Q: The target is molybdenum cofactor carrier protein from Verrucomicrobiales: MKRLKVVGVMGCGHQGHEEFSLPLGRMLARLEVHLLTGGGSGVMQSVSEGFHSVAERPGLVLGILPGSHGNGSPVPPEGYPNKYVELVIRTHLPDRGEDGVSILSRNAINITTSDAVIILPGGSGTASEAKLAREFDKPVIGFGGGGSLLNINQAESLAEVEQFLRAAL

The starting minibinder is: MRRVKVTLVAEGKNLERRGLPRSLRLEVEAEIDRNIAPAVSDVLEIILRELFGIEDEEEIRRIVEEILSR

Backbone model:
């Protein structure tokens, strides 16, 4: 039997954008996919909350976490993982590299692990992940305006996100 | 309910060719019950294939089974 695909969702670490992230999480939970985020707050938490709230779901909430500089082990920053992450993957890597697109980053691991990427509104960290999705030739779409400044194709509705996933996965 | 904790370490030029660090250490942690085990297997397979560069499906299966049987 074929493994479930992984959908990466990227967005602001401080604001949840719940009008997009909660229903997105619920929709993804009904598909045969795992949800992957960076495991932090904001969009990462609210999309995970939406996914987790669906009682019968094939997939899990995954989190690939950044490290903080600790003594000999990958200690995640405060607030990681959020309470909805079911499978935690800790790294020793920073959120992003020196130029925002470095392969020596947790964001690069998140993107490489994703079979498709959905970009919600966010700041420089989200922009870094969107650039990485293009560098690794991952299917990528924006929702709620995410990634629009980087000329990423935009879904106008959850139905369009679902159409994108059917084509990409 | 069981807790799984696994440390995966890979090194070499295969990681570098994939645009990943020359050395990658990941710690995977999950609480496992009946409903979670298949998903943990899926994620370990993705990590081994996509991040660690292991292409032999039989080898991947053996590694995953060994990890999950602990």
């Amino acid at each position: 039997m074929k493994r479930l695909k992984v959908v990466g969702v990227m967005g602001c670490g401080h604001q949840g954008h719940e009008e997009f992230s909660l229903p997105l999480g619920r929709m993804l939970a009904r598909l045969e996919v795992h949800l992957l985020t960076g495991g932090g707050s904001g969009v990462m938490q609210s999309v995970s909350e939406g996914f987790h709230s669906v009682a019968e779901r094939p997939g899990l909430v995954l989190g690939i976490l950044p490290g903080s500089h600790g003594n000999g082990s990958p200690v995640p920053p405060e607030g990681y993982p959020n309470k909805y992450v079911e499978l935690v993957i800790r790294t020793h890597l920073p959120d992003r590299g020196e130029d925002g697109v470095s392969i020596l980053s947790r964001n690069a691991i998140n993107i490489t692990t994703s079979d498709a990427v959905i970009i919600l509104p966010g700041g420089s960290g989200t922009a870094s992940e969107a650039k990485l999705a293009r560098e690794f030739d991952k299917p990528v779409i924006g929702f709620g305006g995410g990634g629009s400044l980087l000329n990423i194709n935009q879904a106008e509705s959850l139905a369009e996100v679902e159409q994108f996933l059917r084509a990409a996965l | 309910m069981r807790r799984v904790k696994v440390t995966l370490v890979a090194e070499g030029k295969n990681l570098e060719r994939r645009g990943l660090p020359r050395s990658l250490r990941l710690e995977v942690e999950a609480e496992i019950d009946r409903n979670i085990a298949p998903a943990v297997s899926d994620v370990l397979e993705i990590i081994l294939r996509e991040l660690f560069g292991i292409e032999d499906e039989e080898e991947i299966r053996r590694i995953v089974e060994e990890i999950l049987s602990r």

A: None of these binders has been made or tested, so all structures and outcomes are predictions.

Q: What comes of changing the binder's leucine 26 to aspartate, glutamate 29 to asparagine and glutamate 45 to methionine?

A: On the binder's second strand, Leu26 rests against target Ile89 and Thr91, while Glu29 pairs backbones with target Val88 and salt-bridges Arg90. Helical Glu45 grazes target Arg3. The candidate scores below the start, our reference, with no reliable pose. Burying a charge at 26 may contribute.

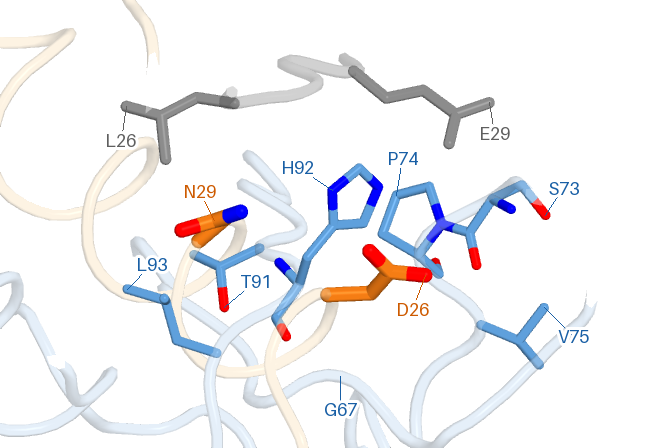
Glutamate 29 to asparagine and leucine 26 to aspartate are overlaid on the earlier pose near target Pro74 and Thr91, with old side chains gray, new ones orange and target residues blue. Each close-up shows one of several predicted models, with close polar atoms joined by dashes; some don't hold up in repeat predictions, and the text doesn't count them.

Q: And leucine 26 to alanine with glutamate 50 to asparagine?

A: Leu26 covers target Ile89 and Thr91; helical Glu50 brushes target Thr112. The pair is expected to hurt. Placement becomes uncertain, perhaps because alanine leaves a gap.

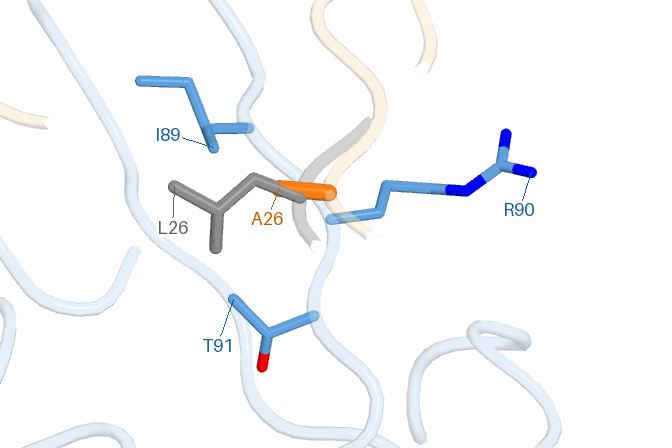
Leucine 26 to alanine appears beside target Ile89 and Thr91.

Q: What about leucine 20 to phenylalanine and alanine 39 to serine?

A: Loop residue Leu20 skims target Ile103 and Ile109; helical Ala39 meets target Leu60. This candidate is predicted to bind worse, with no dependable pose to explain why.

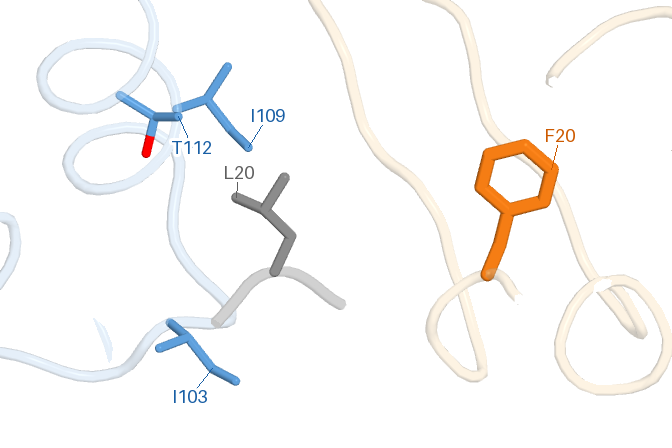
Leucine 20 to phenylalanine is overlaid on the earlier pose near target Ile103 and Ile109.

Q: Proline 21 to glutamate, leucine 26 to glutamine and alanine 30 to serine?

A: Loop residue Pro21 touches target Leu104; on the strand, Leu26 meets target Ile89 and Thr91, and Ala30 target Leu87. A weaker binder is expected. No clear pose emerges, plausibly because polar groups replace hydrophobic contacts.

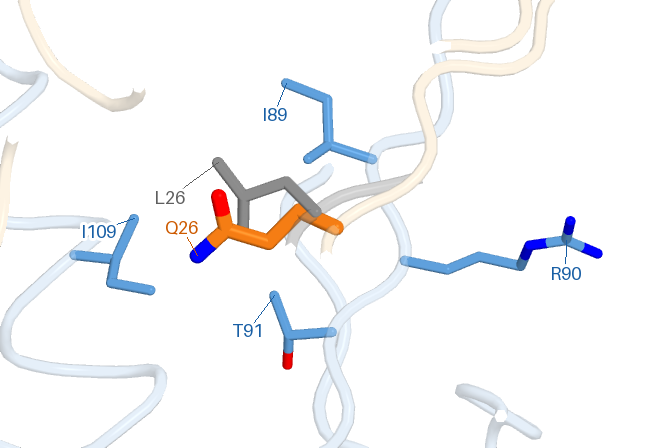
Leucine 26 to glutamine appears near target Ile89 and Thr91.

Q: Arginine 18 to leucine, arginine 25 to isoleucine and glutamate 50 to lysine?

A: All make glancing contacts: loop Arg18 with target Phe136, strand Arg25 with target Arg90 through His92, and Glu50 with target Thr112. The candidate scores level with the reference, which stays. Leu18 reaches target Thr112, and Lys50 salt-bridges target Asp115, but repulsion from target Arg3 and Lys138 may offset that.

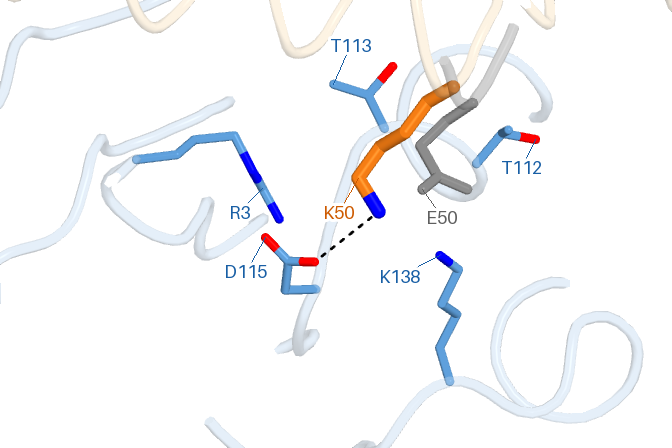
Glutamate 50 to lysine appears among target Arg3, Asp115 and Lys138.

Q: Isoleucine 36 to glutamine and valine 43 to alanine?

A: In the helix, Ile36 contacts target Leu60, and Val43 target Leu62 and Leu87. This candidate is predicted to bind far better and becomes the reference. Gln36 hydrogen-bonds to target Glu86, Ala43 makes only light contact, and binder Val40 gains target Leu60. The polar bond, a less crowded helix, or both may be responsible.

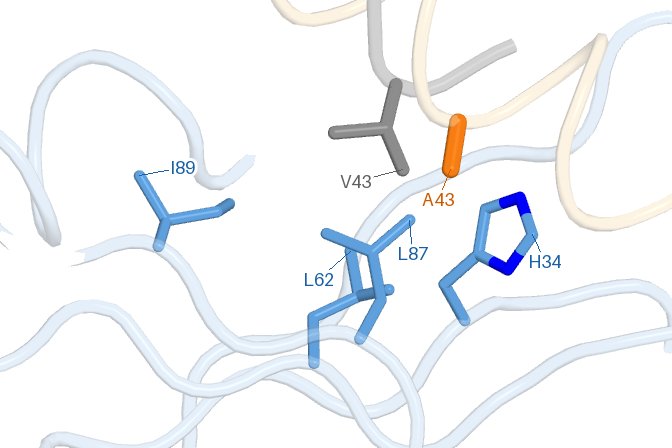
Valine 43 to alanine faces target Leu62 and Leu87.

Q: Valine 40 to alanine and leucine 51 to tyrosine?

A: These helix residues lie against target Leu60 and Ile109, respectively. The changes are predicted to be very harmful. Ala40 hardly reaches target Leu60. Tyr51 hydrogen-bonds to target Thr113 and the Ile109 backbone, but its bulk may displace the helix.

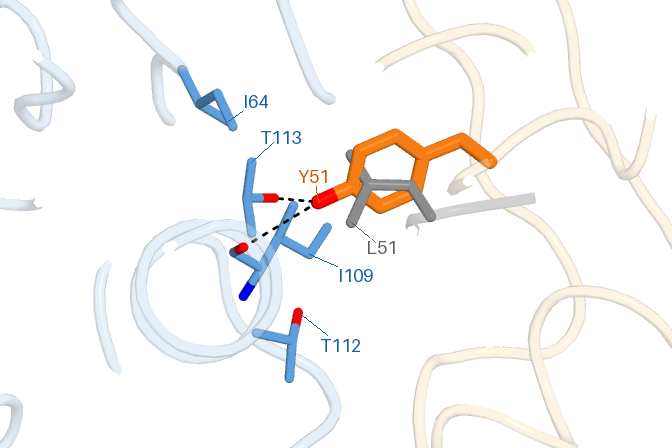
Leucine 51 to tyrosine appears beside target Ile109 and Thr113.

Q: Leucine 26 to tyrosine and glutamine 36 to glutamate?

A: Leu26 sits on target Ile89 and Thr91; Gln36 bonds to target Glu86. The candidate scores far below the reference. Without a trustworthy pose, crowding at 26 and repulsion from target Glu86 remain guesses.

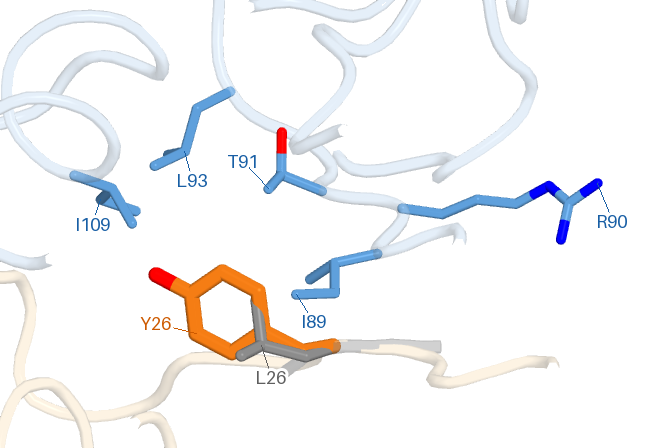
Leucine 26 to tyrosine appears near target Ile89 and Thr91.

Q: Alanine 10 to glycine, arginine 18 to tyrosine and isoleucine 32 to valine?

A: These sit in the first strand, a loop and the second strand, none in steady contact with the target. A much stronger binder is expected, so all three enter the reference. Tyr18 nestles against target Thr112 and Phe136 while the other two stay clear. Aromatic packing is a plausible reason, though no candidate isolates it.

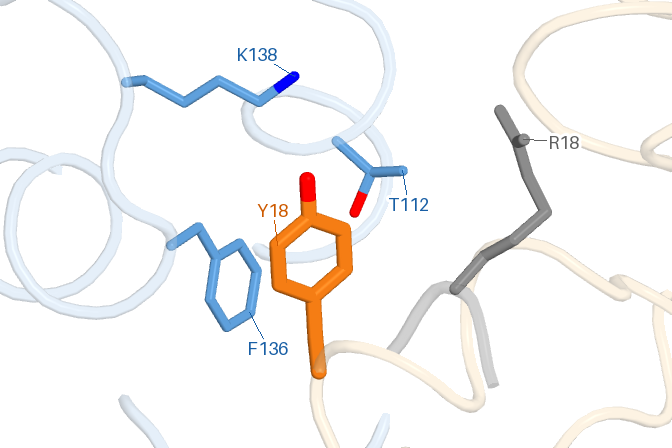
Arginine 18 to tyrosine appears near target Thr112 and Phe136, with the old binder overlaid on the new pose.

Q: Leucine 24 to phenylalanine and alanine 43 back to valine?

A: Strand residue Leu24 grazes target Ile109; Ala43 brushes target His34, Leu62 and Leu87. This is expected to hurt greatly. Phe24 meets target Leu104, and Val43 reaches target Ile89, which binder Leu26 loses. The added bulk may disturb the strand's seating.

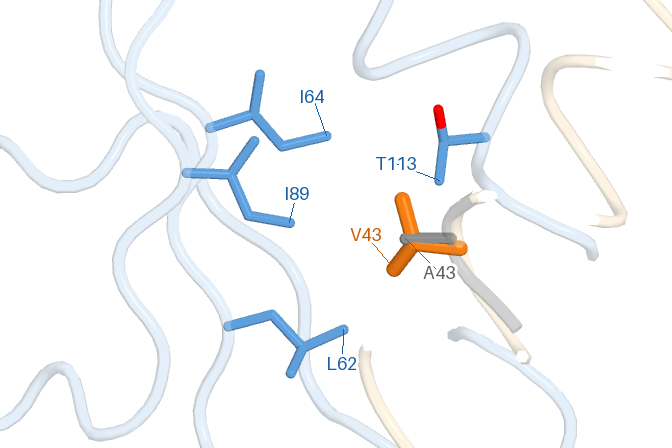
Alanine 43 to valine appears near target Leu62 and Ile89, with the old binder overlaid on the new pose.

Q: Leucine 20 to asparagine and glutamate 27 to tryptophan?

A: Leu20 now touches target Leu104 and Phe136; strand residue Glu27 touches target Pro74 and pairs backbones with Arg90. The changes are predicted to be harmless but are not kept. Trp27 retains the pairing and adds packing against target Arg90 and Thr91, perhaps compensating as Asn20 loses target Phe136.

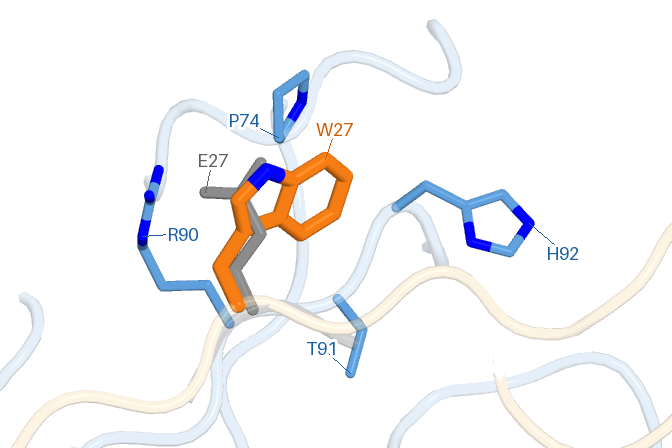
Glutamate 27 to tryptophan appears beside target Pro74 and Arg90.

Q: Leucine 15 to phenylalanine, with leucines 26 and 51 to tyrosine?

A: Loop residue Leu15 contacts target Leu104, Ile109 and Thr112, sharing the latter two with binder Leu51. Leu26 covers target Ile89 and Thr91. The candidate is predicted to bind much worse. Phe15 keeps only target Ile109 and Tyr26 sits loosely, although Tyr51 bonds to target Thr113. The rings probably fit poorly.

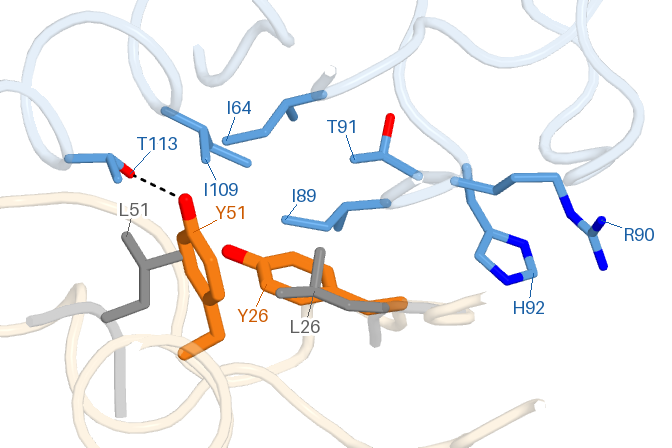
Leucines 26 and 51 to tyrosine appear near target Ile89, Ile109 and Thr113.

Q: Glutamate 29 to lysine and glutamine 36 to serine?

A: Glu29 salt-bridges target Arg90; Gln36 meets target Leu60 and Glu86. A weaker binder is expected. Lys29 keeps its backbone bond but puts positive charge beside target Arg90, and the shorter Ser36 loses contact. Either could explain the drop.

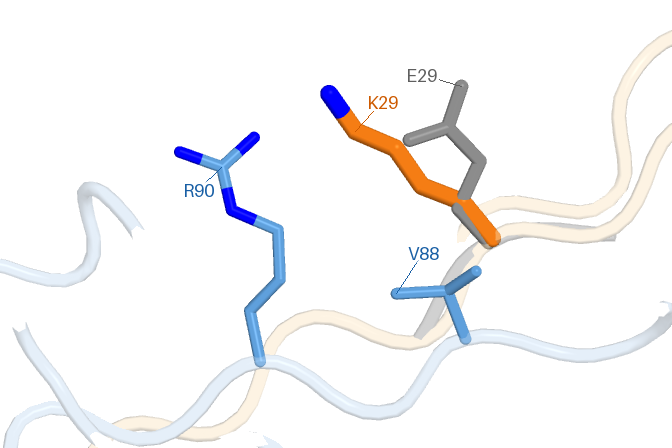
Glutamate 29 to lysine faces target Val88 and Arg90.

Q: Glutamate 31 to arginine and glutamate 45 to tryptophan?

A: Strand residue Glu31 skims target Glu86; Glu45 has no lasting partner. This scores far below the reference. Arg31 pairs backbones with target Glu86 and Trp45 leans on target Arg3, but binder Ala30 and Leu51 lose target Leu87 and Thr112, respectively. The new contacts may pull the binder out of position.

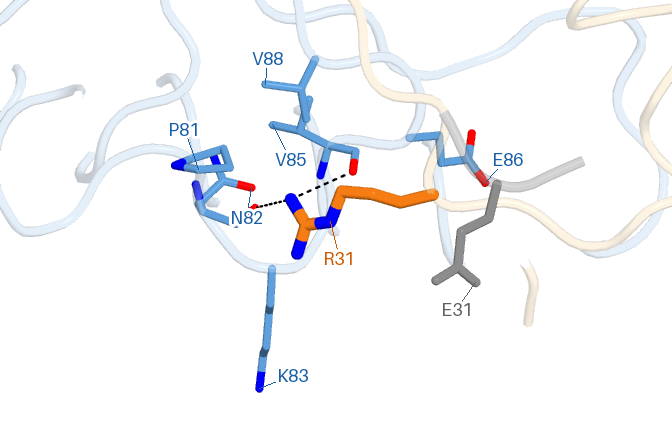
Glutamate 31 to arginine appears beside target Glu86 and Val88.

Q: Valine 40 to tyrosine and aspartate 42 to glutamine?

A: Val40 touches target Leu60; helical Asp42 hydrogen-bonds to target His34 and the Leu4 backbone. Predicted binding is about unchanged, and the reference stays. Gln42 keeps both bonds and Tyr40 adds target Glu86 and Leu87, possibly balanced by losses such as binder Val28 leaving target Ile89.

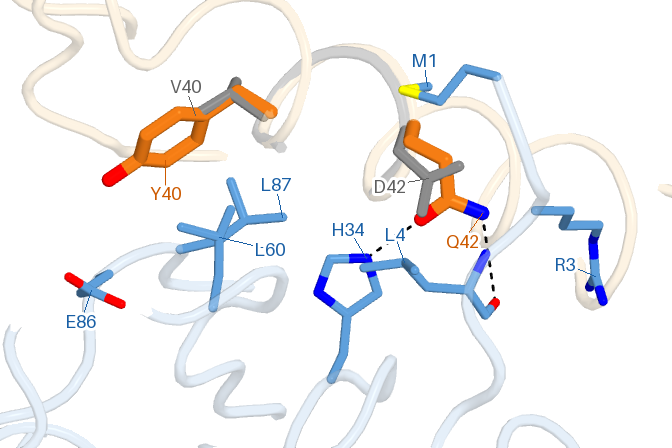
Aspartate 42 to glutamine and valine 40 to tyrosine appear near target Leu4, His34 and Leu60.

Q: Valine 4 to isoleucine and glutamate 27 to aspartate?

A: Val4, on the first strand, lacks steady target contact; Glu27 meets target Pro74 and the Arg90 backbone. The pair is predicted to be helpful and joins the reference. Ile4 stays clear, while Asp27 keeps the backbone pairing and hydrogen-bonds to target His92, perhaps because its shorter side chain places the carboxylate better.

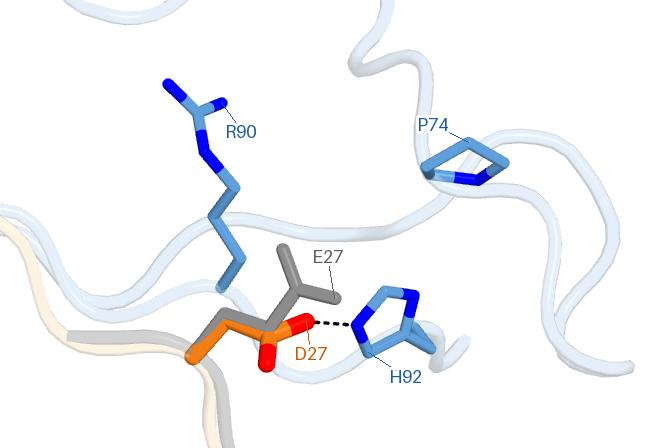
Glutamate 27 to aspartate appears beside target Arg90 and His92.

Q: Arginine 22 to phenylalanine and leucine 51 to valine?

A: Loop residue Arg22 has no regular partner; Leu51 spans target Ile109 and Thr112. The candidate is predicted to bind worse. Phe22 finds no partner either, and Val51 keeps only target Ile109, suggesting it is too short.

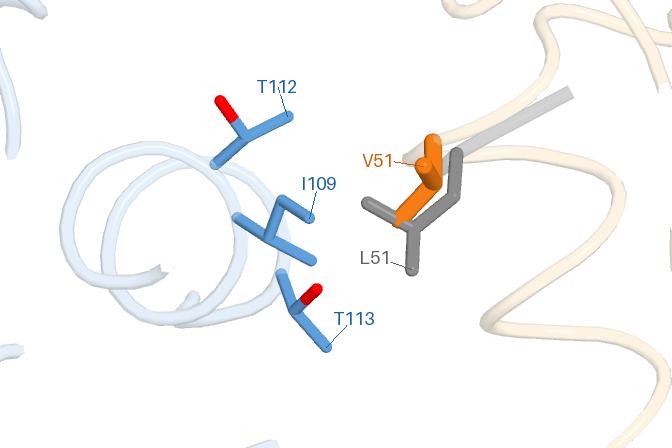
Leucine 51 to valine faces target Ile109 and Thr112.

Q: Which design comes out best overall?

A: The reference carrying Ile4, Gly10, Tyr18, Asp27, Val32, Gln36 and Ala43, which is predicted to bind far better than the start: MRRIKVTLVGEGKNLERYGLPRSLRLDVEAEVDRNQAPAVSDALEIILRELFGIEDEEEIRRIVEEILSR

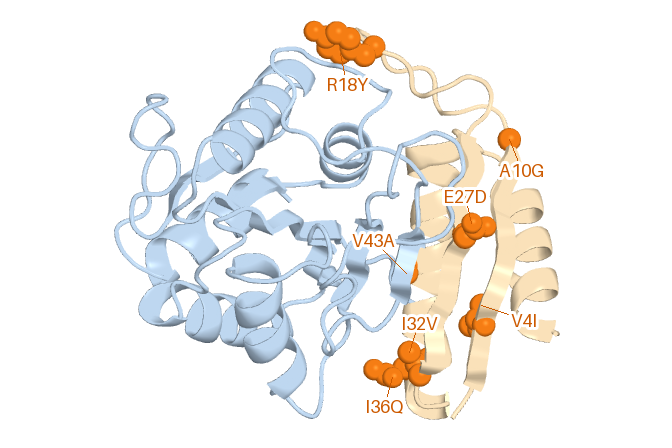
The final complex shows the target in pale blue, the binder in pale orange and side chains differing from the start as orange spheres.

Q: What does this target want from a binder?

A: The predictions favor a strand pairing with target Val88 and Arg90, with nonpolar binder Leu26, Val28 and Ala30 covering target Leu87, Ile89 and Thr91. Acidic Asp27 and Glu29 suit target His92 and Arg90.

In the binder's helix, they favor glutamine at 36 for target Glu86, enough bulk at 40 to reach target Leu60, a hydrogen-bonding residue at 42, a small one at 43 and leucine at 51. In the loop, an aromatic at 18 appears to suit target Phe136.

They disfavor polar, tiny or aromatic replacements at 26, lysine at 29, and tyrosine or valine at 51. Because changes always come in groups, each preference is an inference, and extra contacts are no assurance of better predicted binding when existing packing is lost.